# Shaping a minibinder for an endonuclease domain

An exposed strand beside nonpolar helix faces poses a double chemical problem: its backbone needs hydrogen-bond partners, while the greasy side chains nearby need covering. The target here, an endonuclease domain-containing protein from Micromonosporaceae, offered such a site to a 66-residue minibinder.

Target sequence: MTDRTSFGGLPVTTALRTAFDLGRQAPRIDALVAVDALLHRRVVNLPALRRYATAHPGWPGLPLLREVLTLAEPLSESPMETRLRLPLLDAGLGPVAAQHDVLDPRGRFVGRVDLAWPALRLAVEYDGDHHRERAHFRRDVARLNALRAAGWLVLRFTADDVLRHPAHTVAAVAAALRERQATAVARPH

Starting binder: MDEFYDAKLLAIYKYDNEIYAFVLYEGKPKLYKLISFKIEGDNVYMILEDKDGNKRKFKSKKSSIL

All structures and binding effects described here were computed, not measured. In each round, a script made swaps in the parent sequence, the best design so far. Target residues are labelled as such; all others belong to the binder.

## Round 1: I12T, I39V

Ile12, on the first strand, touched target Leu10 and Val12 and hydrogen-bonded to target Thr13. Ile39, on the third, touched target Gly9 and Leu10. One would expect this variant to bind more weakly than its parent. Thr12 bonded to the backbone of target Pro11 but left target Val12, and Val39 only grazed the surface, suggesting poorer nonpolar coverage.

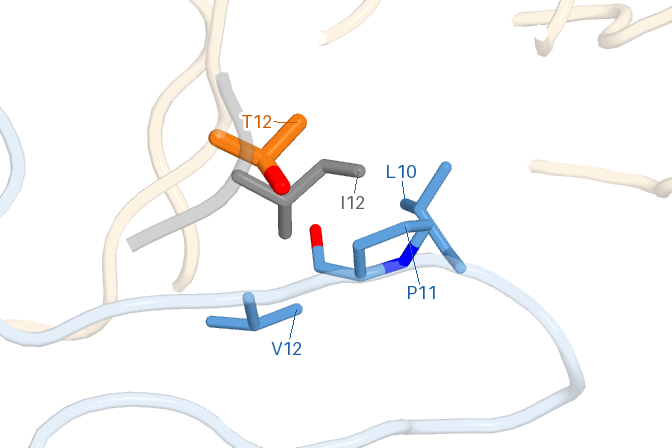
I12T beside target Leu10, Pro11 and Val12, with the old side chain gray, the new one orange and target residues blue. In every panel, a dashed line is a polar contact in that particular model; the text follows the consensus of the predictions, so the two can differ.

## Round 2: I19F, F37M, L66A

Second-strand Ile19 brushed target Phe7 and Val12, third-strand Phe37 covered target Phe7, Gly8 and Leu10, and terminal Leu66 met target Leu22 and Gln25. Next to the parent, the variant was predicted to bind far worse. It could not be placed reliably, leaving the cause unclear.

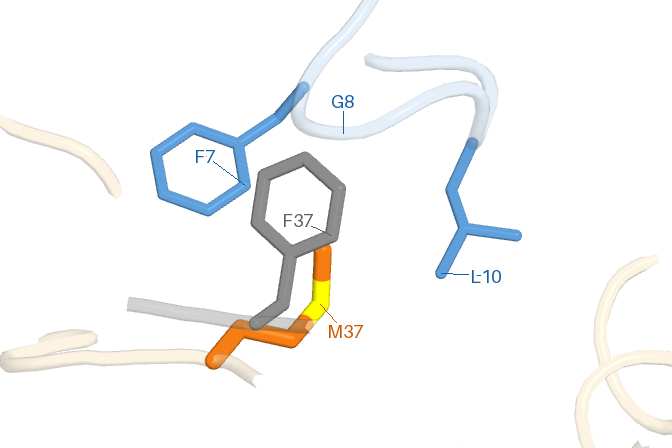
F37M beside target Phe7, Gly8 and Leu10.

## Round 3: K14L, V44Y, K62L

Lys14 touched target Val12 and paired with target Thr13. Fourth-strand Val44 met target Leu10, and the loop residue Lys62 bonded to the backbone of target Gly9. With these swaps in place, predicted binding was much weaker. No dependable complex emerged, though leucine cannot replace lysine as a side-chain hydrogen-bond donor.

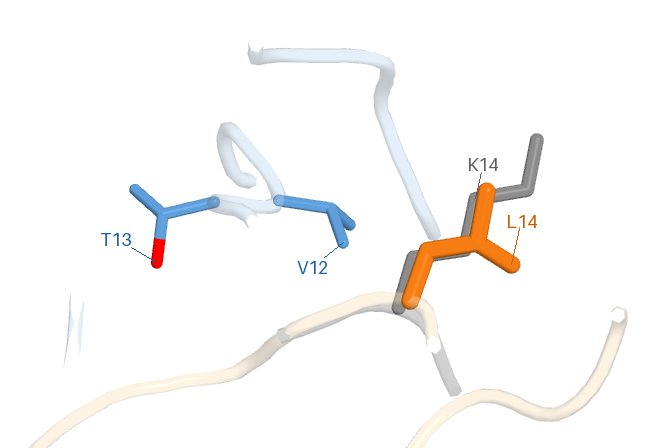
K14L beside target Val12 and Thr13.

## Round 4: P29Y, L31E, L66I

On the third strand, Pro29 touched target Val33 and Pro79, and Leu31 touched target Leu38 and Arg41. Leu66 met target Leu22 and Gln25. The modelled interface became much weaker. Tyr29 added contacts and Ile66 kept the old ones, but Glu31 lost target Leu38. A carboxylate may have suited that nonpolar patch poorly.

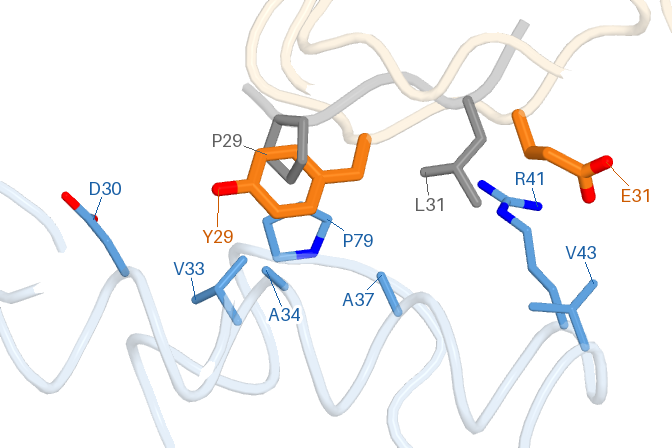
P29Y and L31E near target Val33, Ala34, Ala37, Arg41 and Pro79.

## Round 5: I12F, L66S

Ile12 lay against target Leu10 and Val12, and Leu66 against target Leu22 and Gln25. The prediction: a far worse binder. Phe12 kept that packing but lost one hydrogen bond to target Thr13, and Ser66 made no lasting contact. Crowding at the strand or an uncovered helix could have been responsible.

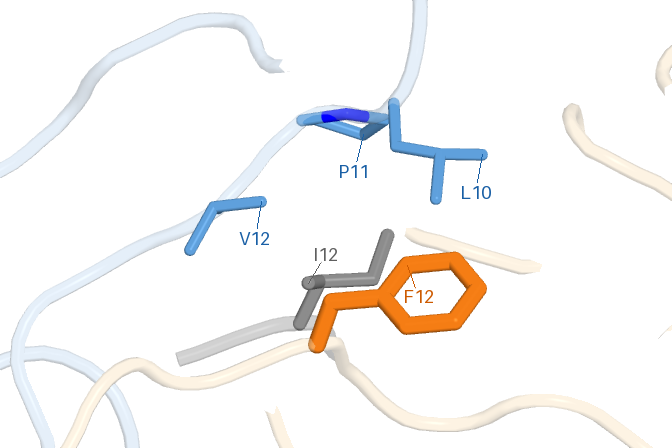
I12F beside target Leu10, Pro11 and Val12.

## Round 6: I12M, K62H, L66F

Ile12 paired with target Thr13, Lys62 bonded to target Gly9, and Leu66 covered target Leu22. The modelled interface was plausibly much less stable. Met12 lost one bond to target Thr13, His62 lost the loop's bond, and Phe66 moved to target Pro11. Several anchors apparently loosened together.

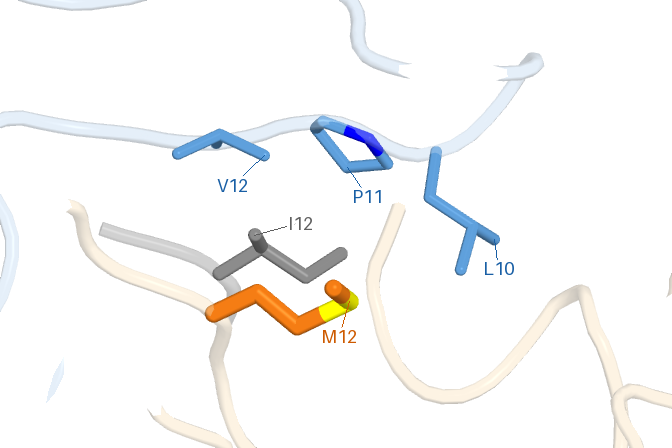
I12M beside target Leu10, Pro11 and Val12.

## Round 7: K62T, I65A

In the terminal loop, Lys62 bonded to target Gly9 and Ile65 rested on target Pro11. One would expect far weaker binding from this variant. Its position was uncertain, but both shorter side chains may have failed to reach their partners.

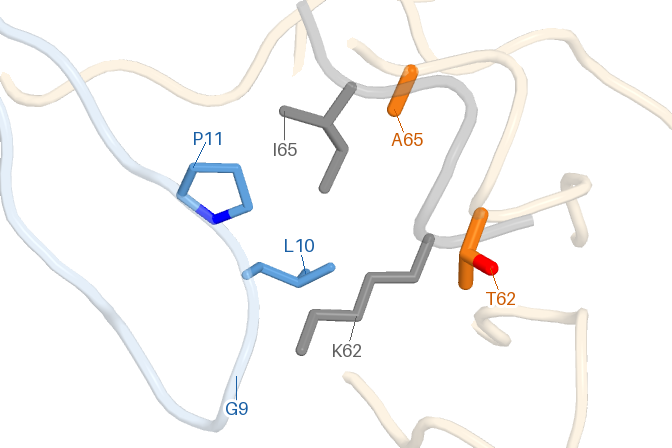
K62T and I65A near target Gly9, Leu10 and Pro11.

## Round 8: F22Y, I39V

Second-strand Phe22 touched target Leu22, Ala34 and Leu38, while Ile39 touched target Gly9 and Leu10. Next to the parent, this variant was predicted to bind better, and it became the new parent sequence. Tyr22 kept target Leu22 and Ala34, and Val39 kept target Leu10. Ala11 replaced the binder's Leu10 against target Leu22, suggesting subtle reseating, although the contacts did not clearly explain the gain.

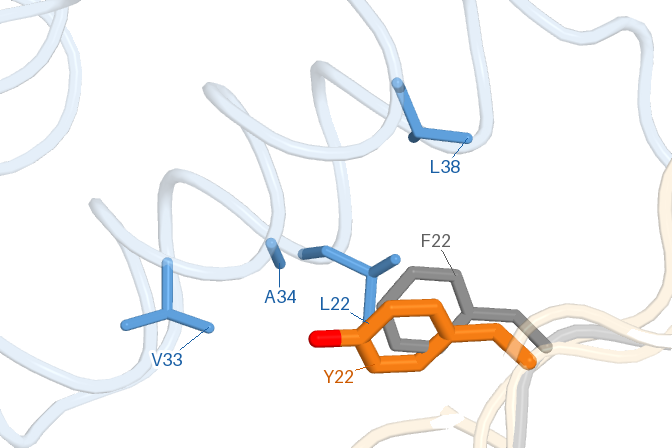
F22Y among target Leu22, Val33, Ala34 and Leu38.

## Round 9: I12H, Y22V

Ile12 covered target Leu10 and Val12, and Tyr22 covered target Leu22 and Ala34. With these swaps in place, predicted binding was far weaker, with no trustworthy arrangement. A polar ring may have fitted poorly at the strand, or valine may have left a gap against the helices.

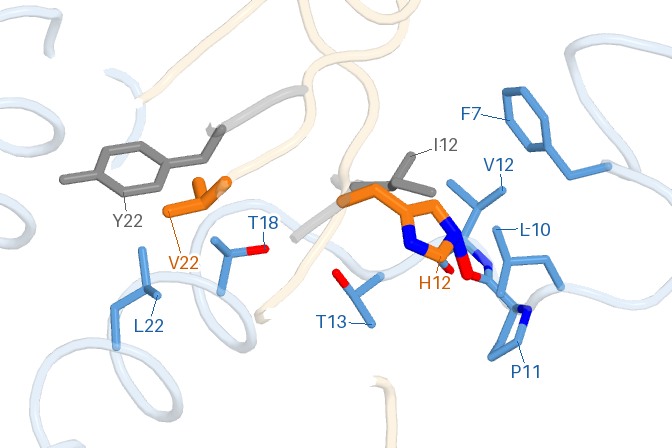
I12H and Y22V near target Leu10, Val12, Thr18 and Leu22.

## Round 10: Y22F, F37H, K62L

Tyr22 touched target Leu22 and Ala34, Phe37 touched target Phe7, Gly8 and Leu10, and Lys62 bonded to target Gly9. The computed interface became much weaker. Phe22 broadened its packing, and His37 bonded to the backbone of target Phe7 and Gly8. Leu62 lost the loop's hydrogen bond, perhaps outweighing those additions.

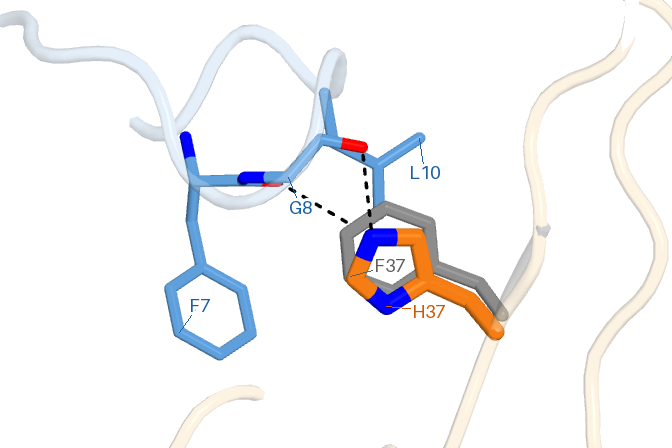
F37H beside target Phe7, Gly8 and Leu10.

## Round 11: Y13F, F37L, V44K

First-strand Tyr13 sat against target Ala15, Thr18, Leu38 and Val43. Phe37 and Val44 shared target Leu10. The prediction: a much poorer binder. All three replacements kept their partners, but Ile12 lost its hydrogen bonds to target Thr13, so disturbed strand pairing was a likely cause.

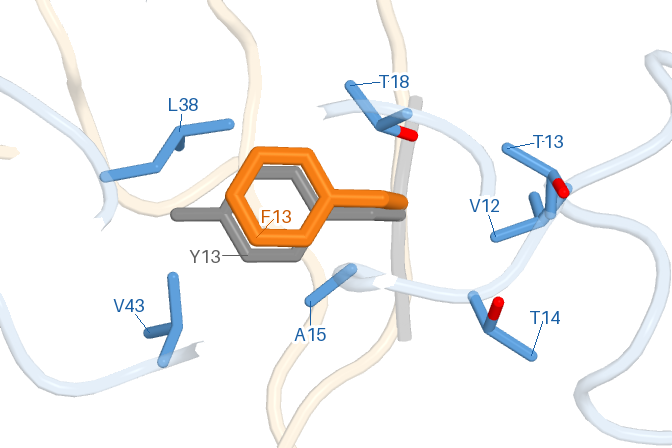
Y13F among target Ala15, Thr18, Leu38 and Val43.

## Round 12: K14Y, V44I

Lys14 touched target Val12 and paired with target Thr13, while Val44 touched target Leu10. The predicted interface was plausibly far less stable. Both larger residues kept the same contacts, which left the decline unexplained.

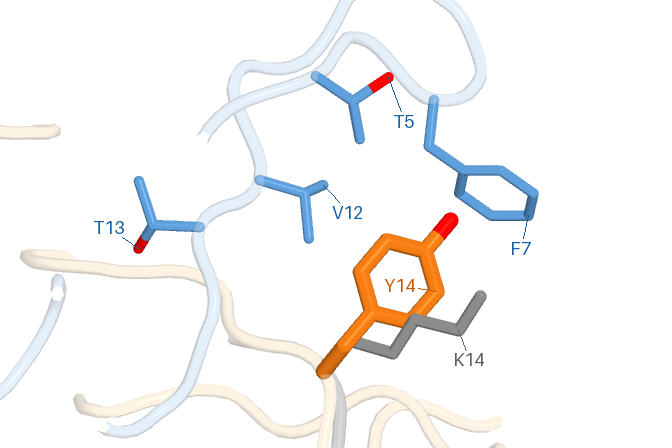
K14Y near target Thr5, Phe7, Val12 and Thr13.

## Round 13: K14L, P29L

Lys14 lay against target Val12, and Pro29 against target Val33 and Pro79. One would expect this variant to bind much more weakly. Leu14 lost target Val12, Leu29 shifted to target Asp30, and Leu31 left target Ala37 and Leu38. Removing proline's rigid ring may have unsettled the third strand.

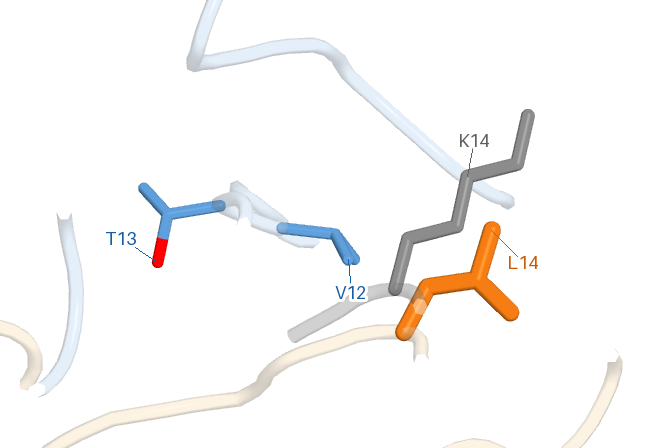
K14L beside target Val12 and Thr13.

## Round 14: Y15F, P29D

First-strand Tyr15 touched target Val43, and Pro29 touched target Val33 and Pro79. Next to the parent, modelled binding was worse. Both positions kept their packing, and Asp29 added a salt bridge to target Arg83. That pairing may not have repaid the cost of stripping water from the charges.

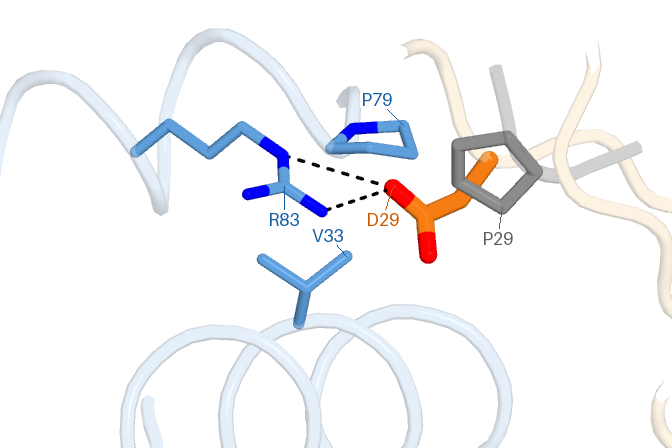
P29D near target Val33, Pro79 and Arg83.

## Round 15: Y20F, V39T, I65P

Second-strand Tyr20 skimmed target Arg41, Val39 touched target Leu10, and Ile65 touched target Pro11. With these swaps in place, predicted binding was far weaker, and no convincing complex formed. Threonine's polarity or proline's constraint on the loop might have contributed.

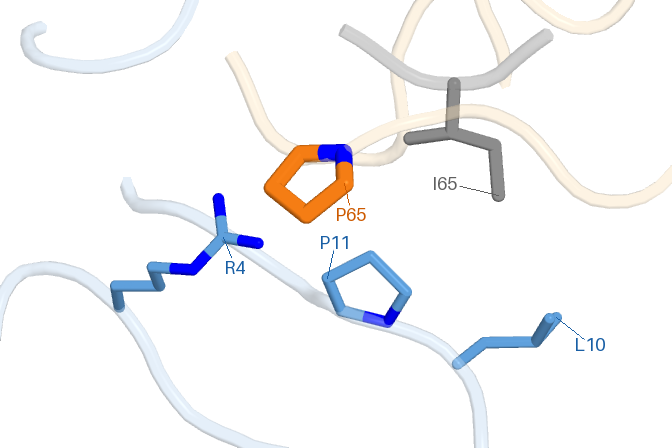
I65P near target Arg4, Leu10 and Pro11, with the variant laid onto the earlier design's pose.

## Round 16: I12A, F37H, L66V

Ile12 touched target Leu10 and Val12, Phe37 touched target Phe7, Gly8 and Leu10, and Leu66 now touched only target Gln25. The modelled interface became stronger, making this the new parent sequence. Ala12 kept the strand pairing while Ile19 settled onto target Val12, perhaps using the freed space. Val66 reached target Leu22 as well. His37 bonded to the backbone of target Phe7 and Gly8, as in round 10, but this time Tyr22 and Lys62 remained. No swap could be credited alone.

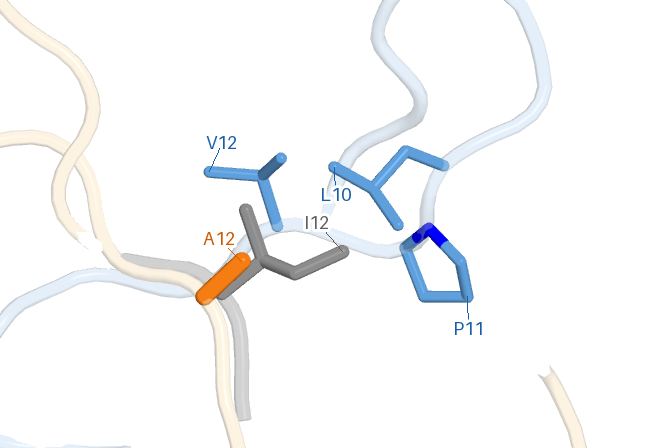
I12A beside target Leu10, Pro11 and Val12.

## Round 17: K14Y, S64N, I65R

Lys14 paired with target Thr13, the loop's Ser64 had no stable partner, and Ile65 rested on target Pro11. The prediction: a worse binder. Tyr14 gained target Thr5 and Val12, but Asn64 found nothing, Arg65 only grazed the surface, and Val66 left target Leu22. The tail had probably loosened.

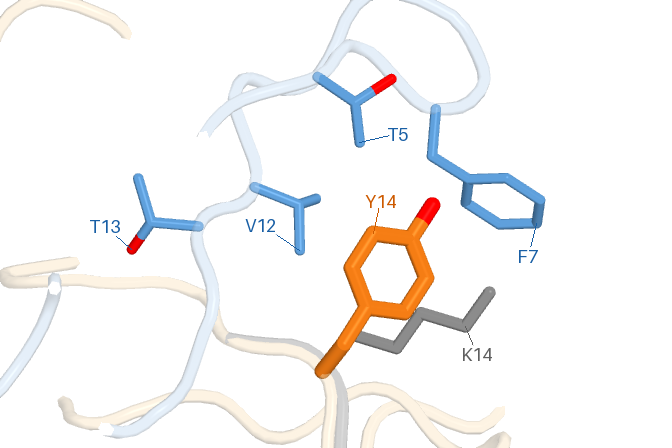
K14Y near target Thr5, Phe7, Val12 and Thr13.

## Round 18: K14Y, P29L

Lys14 paired with target Thr13, and Pro29 touched target Pro79. The computed interface was plausibly much less stable. Tyr14 added target Thr5 and Val12, and Leu29 added target Val33, so the contacts offered no explanation.

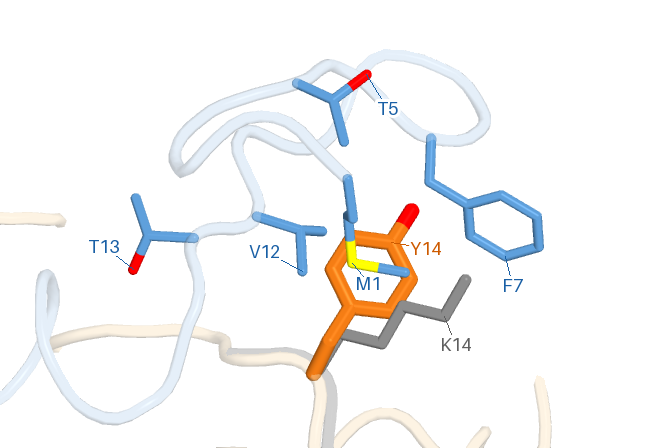
K14Y near target Met1, Thr5, Phe7, Val12 and Thr13.

## What the predictions favored

The best design came from round 16 and carried I12A, F22Y, F37H, I39V and L66V. It was predicted to bind far better than the start, with a confidently modelled interface.

Final binder: MDEFYDAKLLAAYKYDNEIYAYVLYEGKPKLYKLISHKVEGDNVYMILEDKDGNKRKFKSKKSSIV

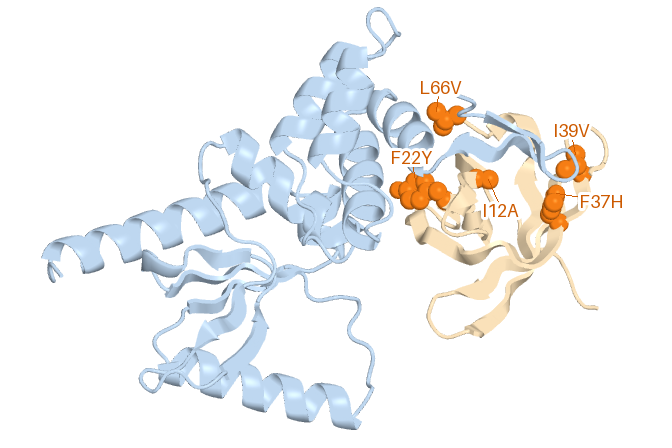
The final complex, with the target pale blue, the binder pale orange and side chains that differ from the start as orange spheres.

The predictions favored backbone pairing from binder positions 12 and 14 to target Thr13, with a small residue at 12. Target Leu10 was covered by compact nonpolar residues, Ala12, Val39 and Val44, while His37 and Lys62 supplied hydrogen bonds to the backbone of target Phe7, Gly8 and Gly9. Against the helices, the preferred design used aromatic Tyr13 and Tyr22 alongside aliphatic Leu31 and Val66, with Ile65 on target Pro11.

Because swaps always came in groups, the warnings are tentative. The predictions argued against bulk at 12, charge at 31, 44 or 65, and replacing Lys14, Pro29 or Lys62. They favored compact packing around satisfied backbone groups over simply adding contacts.